Biochemist: The target is a VOC family protein from Microbacteriaceae, with this sequence: MTSSMWVSITSADLARSAAFYEALGFPVNPDFSDEHGTCFELADNLHLMVVARDFFATMTTKEIADPRTHAQVGLNLTRDSRDEVDAIVEKGIAAGGHEPQPAQDLGFMYSRDLEDPDGNNLGFLCISPAD

The starting minibinder is: GYDVEVRANSLGLGAPPRYFIKIDGRYYVAEHMKLARRFLKKVLGDDAEAARLVKKAKKEYYNMGVEERQAQLAEIEAHADKYIPVTEADVESN

Structure prediction before any mutation:
């Protein structure tokens, strides 16, 4: 039996969020998408639900954190190389995201963080042992 | 007629709704609306009624508050051992 992961984040503007995640190369899964939320396929068995903030609020009695001003969980995806990390982060910046801190380069690991237009974090890293 | 009930609910915070179907005392669960509709069309022989049932369930799901969602989910969980997942194979023959 293979496990899958479903991560849900909130958006103030679903169309803006969809443009951003599609620009990173993540396809929409229409079977799990509608006017209240969009499902993006991050990888096999890794799904990202981007949910309208007002609707997400109907599913909990807790206050919904604002990603622009409050830290949340960190989401991090691997890529095969430094070049692929740089490429996807640059696509994100061009699509309206931003890089909240400088790249971290430890030689054996290279990572860059990206925030979507709502402030949700999505980091990218590669693990490449030194030659 | 069939005695049919269709309800939708999320199985996790922010997760998409699943469709819980009861037909003449038998229990099924479909992971999304399209699959639920195709399954109901096959069983009922009536695509318009299948569409009506799943659209009603989806509309009710989006109109529920927290307490109503929790109460409905608790009732579904009370019969959890009876729910049989609908698969693509179940609907491909039609």
């Amino acid at each position: 039996m293979t496990s899958s992961m479903w991560v849900s984040i909130t958006s103030a503007d679903l169309a803006r969020s969809a443009a951003f995640y599609e620009a990173l190369g993540f396809p929409v899964n229409p079977d799990f998408s509608d006017e209240h939320g969009t499902c993006f396929e991050l990888a096999d068995n890794l799904h990202l639900m981007v949910v309208a903030r007002d609707f997400f609020a109907t599913m909990t009695t807790k206050e919904i954190a604002d990603p622009r001003t409050h830290a949340q969980v960190g989401l991090n995806l691997t890529r095969d190389s430094r070049d692929e990390v740089d490429a996807i982060v640059e696509k994100g910046i061009a699509a309206g995201g931003h890089e909240p801190q400088p790249a971290q380069d430890l030689g054996f690991m290279y990572s860059r963080d990206l925030e979507d237009p709502d402030g949700n974090n999505l980091g990218f890293l590669c693990i490449s042992p030194a030659d | 007629g069939y005695d049919v009930e269709v309800r939708a609910n999320s199985l996790g915070l922010g997760a998409p709704p699943r469709y819980f179907i009861k037909i003449d005392g038998r229990y099924y669960v479909a992971e999304h609306m399209k699959l639920a509709r195709r399954f109901l069309k096959k069983v009922l022989g009536d695509d318009a009624e299948a569409a009506r049932l799943v659209k009603k369930a989806k509309k009710e799901y989006y109109n529920m508050g927290v307490e109503e969602r929790q109460a409905q989910l608790a009732e579904i969980e009370a019969h959890a051992d009876k729910y049989i997942p609908v698969t693509e194979a179940d609907v491909e023959s039609n």

Structural biologist: The structures and binding outcomes we discuss are all computed predictions, not measurements.

Biochemist: A colleague thinks S10L with L13Y makes the binder weaker than the starting design. Is that true?

Structural biologist: Yes, weaker binding is predicted. In the starting binder, loop residue Leu13 rests against the target's Phe56, Met59 and Thr60, while Ser10 only grazes Met59. The variant has no reliable placement on the target, so I can't describe new contacts or blame either substitution alone. The starting design remains the current lead.

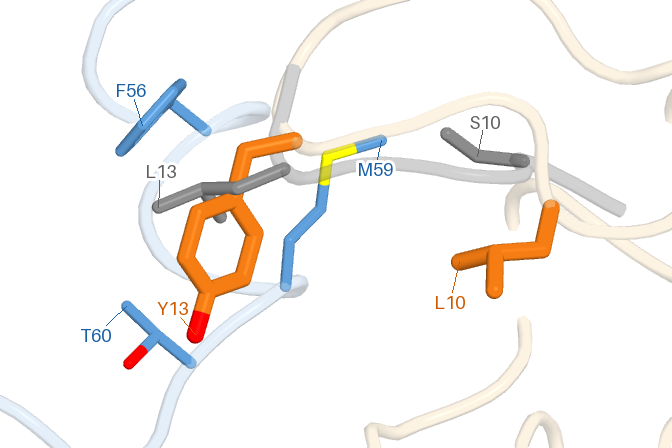
L13Y and S10L, with old side chains in gray, new ones in orange, and target Phe56, Met59 and Thr60 in blue. The close-ups each come from a single predicted structure, whose polar contacts are dashed; only those that persist from model to model count as bonds in the text.

Biochemist: Would you rate G14F as positive, negative or null for affinity?

Structural biologist: Strongly negative in the prediction, so it is dropped. The binder's Gly14 makes a backbone hydrogen bond to Ser8, on a target strand. With phenylalanine there, no dependable complex emerges. Glycine takes little room and allows unusual backbone angles, and either property may help this loop approach the strand.

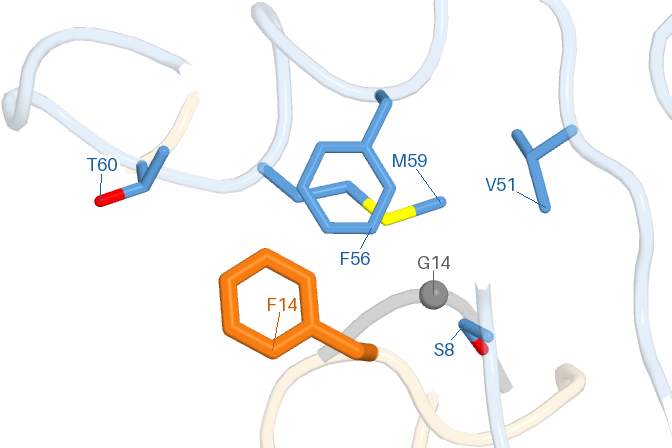
G14F, with target Ser8, Val51, Phe56, Met59 and Thr60.

Biochemist: Would you anticipate R18T binding less well than the current lead?

Structural biologist: No, comparable binding is expected. Arg18, on the binder's second strand, just brushes target Phe32, and threonine makes no lasting contact. The binder's Lys58 also loses its packing and salt bridge with target Asp34, at no apparent cost. Arg18 stays.

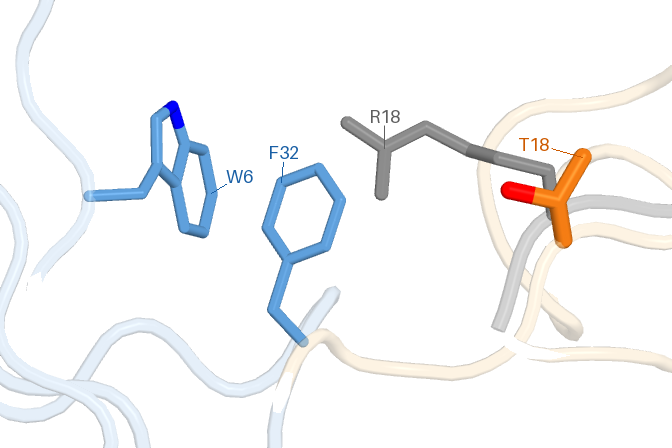
R18T, with target Trp6 and Phe32.

Biochemist: Does A15L improve the fit at the interface?

Structural biologist: Yes, predicted binding improves. Ala15 in the binder's loop hardly reaches target Ser8 and Met59, whereas leucine lies against target Trp6. Covering part of that aromatic ring with a larger nonpolar side chain plausibly explains the gain, even though the binder's Arg69 loses its contact with target Met59. This variant becomes the current lead.

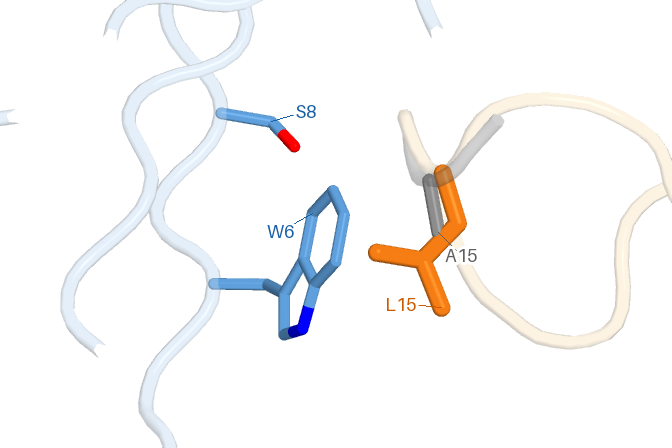
A15L, with target Trp6 and Ser8.

Biochemist: My colleague expects poorer binding from S10A with H32Y. What is your opinion?

Structural biologist: Modelled binding is comparable. Alanine at binder position 10 skims target Met59, as serine does. In another binder loop, Tyr32 sits against target Asp31 and Phe32, as His32 does. One flat ring seems to stand in for another, and neither substitution is kept here.

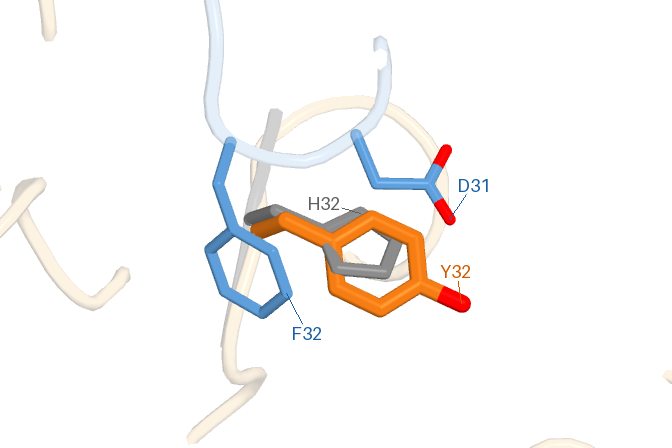
H32Y, with target Asp31 and Phe32.

Biochemist: How do you rate P16M with R69E: positive, negative or null?

Structural biologist: Negative, with a large predicted loss, and both are discarded. The binder's Pro16 nestles among target Trp6, Phe32 and Met49. Arg69, on the binder's third helix, leans on target Phe55 and hydrogen bonds to Thr58. The variant can't be placed with any certainty. Methionine gives up proline's rigidity and glutamate reverses a charge, so either could be responsible.

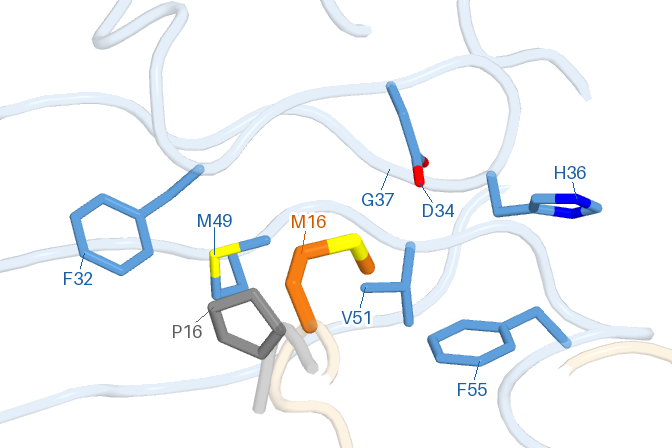
P16M, with target residues including Phe32, Met49, Val51 and Phe55.

Biochemist: Should one anticipate weaker binding from H32Y alone?

Structural biologist: No, the prediction is about level with the current lead. Tyrosine keeps histidine's partners, target Asp31 and Phe32, and its larger ring finds no new ones. The binder retains His32.

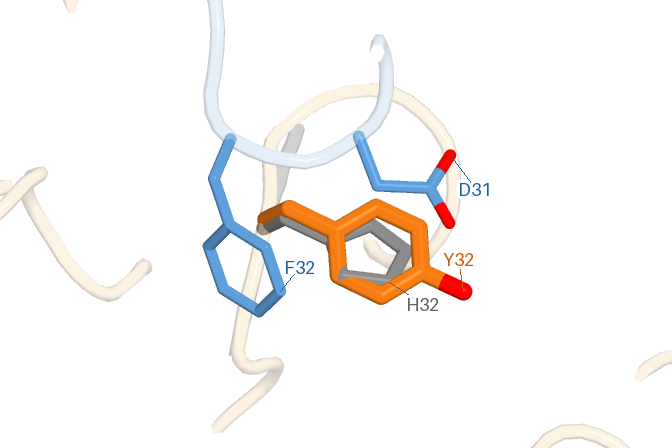
H32Y beside the target's Asp31 and Phe32.

Biochemist: Does Y2F make the binder more complementary to the target?

Structural biologist: No, computed binding is essentially unchanged. Position 2 lies in a loop at the binder's amino terminus, and neither ring contacts the target consistently. Removing the hydroxyl presumably changes nothing the target encounters, and Tyr2 stays.

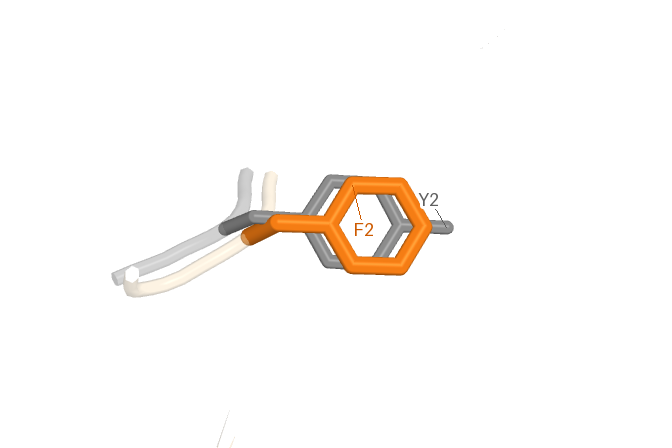
Y2F, with no target residue near enough to be drawn.

Biochemist: Is it true, as my colleague suspects, that Y61I binds more poorly?

Structural biologist: Yes, the prediction agrees. Tyr61, on the binder's second helix, lies against Phe55 on a target helix, which isoleucine scarcely reaches. The binder's Tyr62 also loses its hydrogen bond and packing with target Asp34, and its Arg69 comes away from Phe55. I infer that the shorter, branched side chain can't supply the ring's reach and broad face. We keep Tyr61.

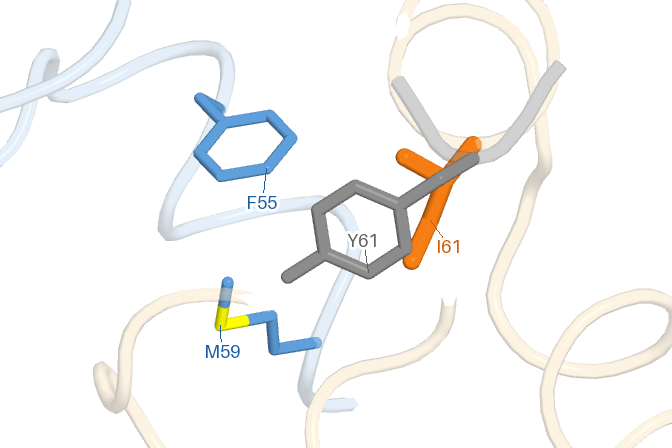
Y61I, with target Phe55 and Met59.

Biochemist: Is Y27P with Y62D positive, negative or null?

Structural biologist: Positive for predicted affinity, so both enter the current lead. Position 27, on the binder's third strand, has no persistent target contact before or after. The binder's Tyr62 hydrogen bonds to target Asp34 and rests against Asp34, His36 and Phe55. Asp62 keeps the His36 contact but brings a negative charge near target Asp34 and Glu35, which would ordinarily be unfavorable. The binder's Arg69 also stops touching Phe55. These contacts don't explain the gain, and neither substitution can take sole credit.

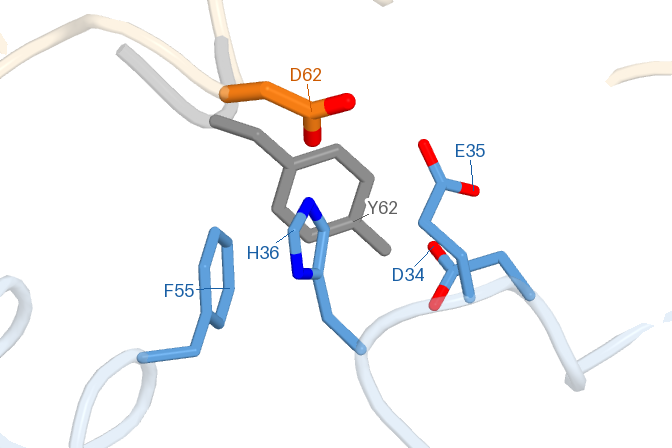
Y62D, with target Asp34, Glu35, His36 and Phe55.

Biochemist: Would you expect R69N to bind less well than this current lead?

Structural biologist: No, similar binding is anticipated. The binder's Arg69 hydrogen bonds to target Thr58, including its backbone. The shorter asparagine only brushes Thr58 and Met59, and the binder's Val66 loses its contact with Met59. Those hydrogen bonds seem dispensable, perhaps because water can satisfy the same groups. The substitution isn't carried forward.

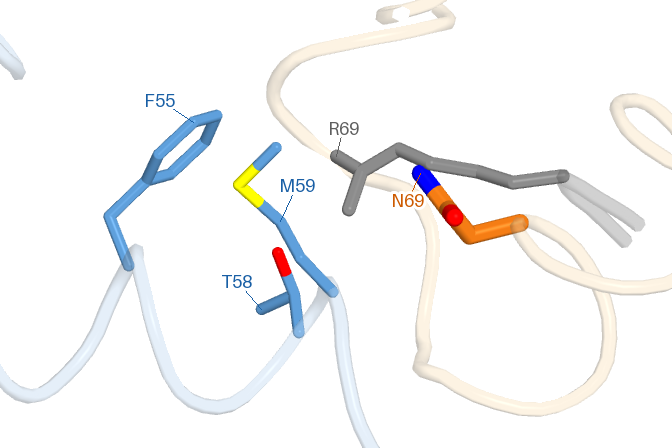
R69N, with target Phe55, Thr58 and Met59.

Biochemist: Do L13H and Y61Q together improve complementarity?

Structural biologist: No, modelled binding worsens, and the current lead stands. The binder's His13 preserves Leu13's backbone hydrogen bond to target Ser8 but gives up its contacts with Phe56, Met59 and Thr60. Gln61 makes only glancing contact with target Phe55, where tyrosine sits snugly. The binder's Asp62 gains a hydrogen bond to target His36 and contact with Phe55, evidently without compensating. Losing the ring at 61 fits the Y61I result, but this pair doesn't isolate it.

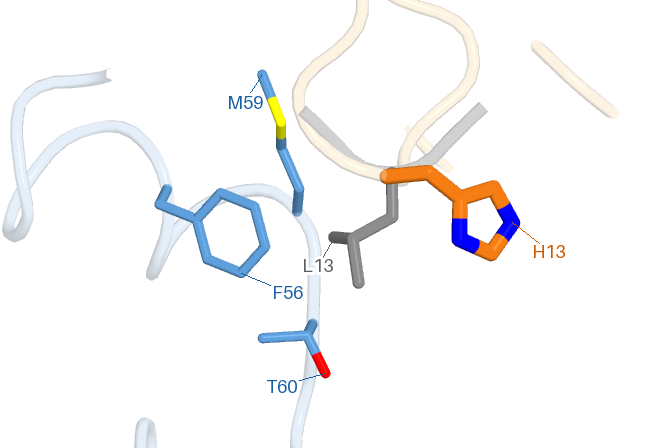
L13H, with target Phe56, Met59 and Thr60.

Biochemist: My colleague thinks L13S weakens binding. Do you agree?

Structural biologist: No, predicted binding is comparable. Serine loses leucine's contacts with target Phe56, Met59 and Thr60 while keeping the backbone hydrogen bond to Ser8. That suggests the backbone matters more here than the side chain. It also makes Y61Q the likelier cause of the previous loss, though histidine may have costs that serine doesn't. Leu13 remains.

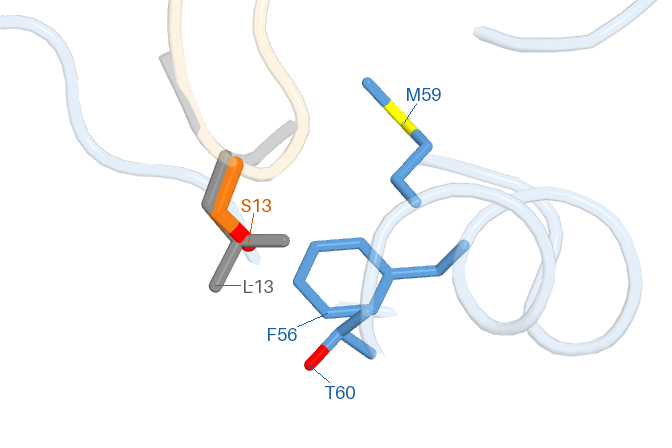
L13S, with target Phe56, Met59 and Thr60.

Biochemist: What is your rating of G14I for affinity?

Structural biologist: Negative by a wide margin, as computed. Isoleucine presses against target Ser8 and Phe56, but glycine's backbone hydrogen bond to Ser8 is gone. The binder's Leu13, Glu31 and Tyr61 lose contact with target Phe56, Phe32 and Phe55, respectively, although its Asp62 gains a hydrogen bond to His36 and contact with Phe55. Taken with G14F, this suggests that bulk here displaces the loop and unsettles the wider interface. Gly14 is kept.

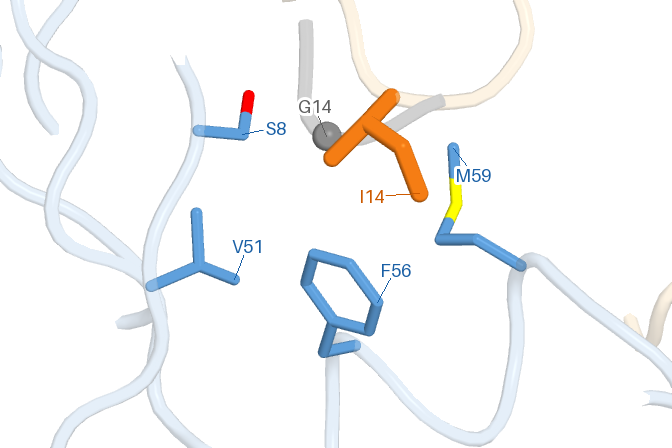
G14I, with target Ser8, Val51, Phe56 and Met59.

Biochemist: Would one anticipate a loss of binding with P17S?

Structural biologist: No, it is predicted to bind about as well. The binder's loop residue Pro17 grazes target Asp34, and serine has no stable contact. Elsewhere, binder Asp62 picks up a hydrogen bond to target His36 and contact with Phe55, while binder Tyr61 slips off Phe55. Those shifts may offset one another. Pro17 stays.

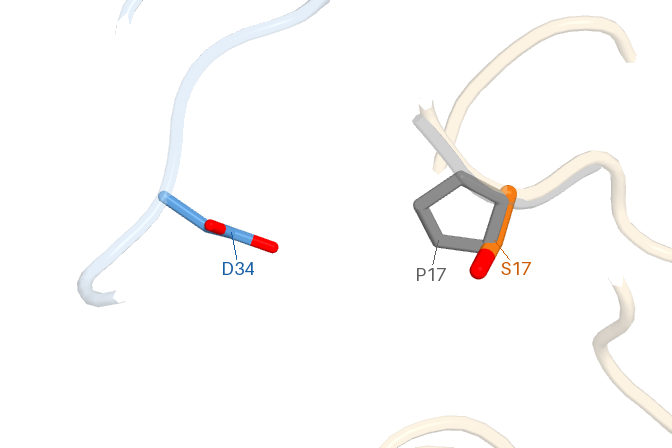
P17S, with target Asp34.

Biochemist: Does H32Y improve the fit when made on the current lead, with Pro27 and Asp62 present?

Structural biologist: Yes, predicted binding improves, and the substitution is adopted. The binder's Tyr32 lies against target Asp31 and Phe32, the same partners as histidine, so the contacts offer no clear explanation. Since H32Y is neutral in both earlier variants, its benefit may depend on the changed background, or may partly reflect variation between predictions.

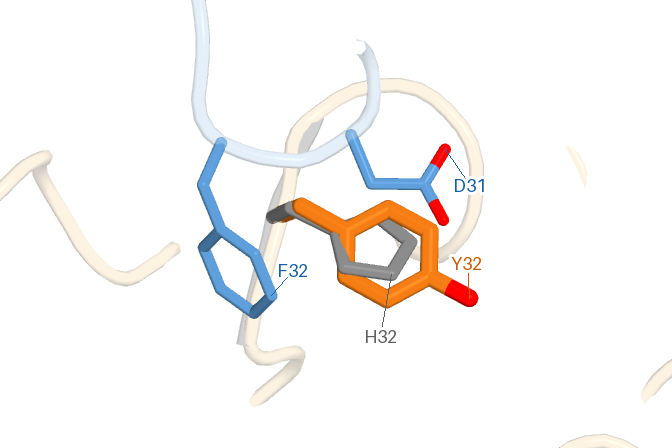
H32Y, shown with target residues Asp31 and Phe32.

Biochemist: Which design comes out best overall?

Structural biologist: That variant, carrying A15L, Y27P, H32Y and Y62D. It is predicted to bind far better than the starting design, and its interface is modelled with confidence. Its sequence is: GYDVEVRANSLGLGLPPRYFIKIDGRPYVAEYMKLARRFLKKVLGDDAEAARLVKKAKKEYDNMGVEERQAQLAEIEAHADKYIPVTEADVESN

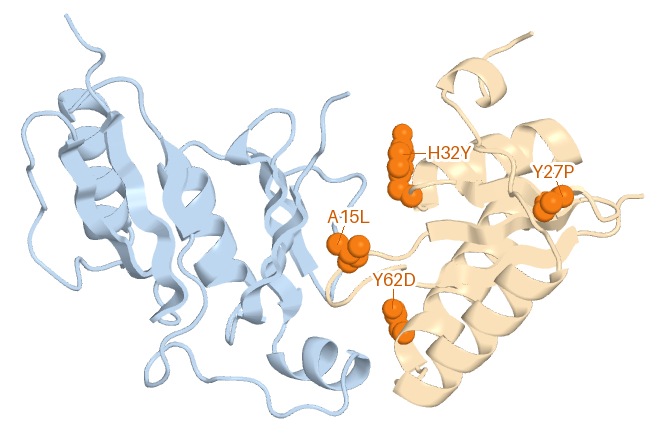
The whole final complex, with the target in pale blue, the binder in pale orange, and side chains that differ from the start as orange spheres.

Biochemist: So what does this target want from a binder?

Structural biologist: The predictions favor a binder loop lying close to the target strand that bears Trp6 and Ser8. Binder positions 13 and 14 make backbone hydrogen bonds to Ser8, with glycine preferred at 14 and either leucine or serine accepted at 13. A nonpolar leucine at 15 reaches Trp6, and Pro16 sits among target Trp6, Phe32 and Met49, though its contribution is never isolated.

They also favor an aromatic ring at binder position 61, against target Phe55. At binder position 32, tyrosine does at least as well as histidine against target Asp31 and Phe32. The binder's Glu31 adds contact with Phe32, its Lys58 pairs with the acidic Asp34 and Glu35, and its Val66 meets target Met59, Thr60 and Thr61, but alternatives to these are untested. Pro27 and Asp62 are favored only as a pair, for unclear reasons, while binder positions 2, 17, 18 and 69 each tolerate a single substitution.

Above all, the predictions argue against bulky side chains at binder position 14. They also disfavor trading away the ring at 61, combining P16M with R69E, and combining S10L with L13Y.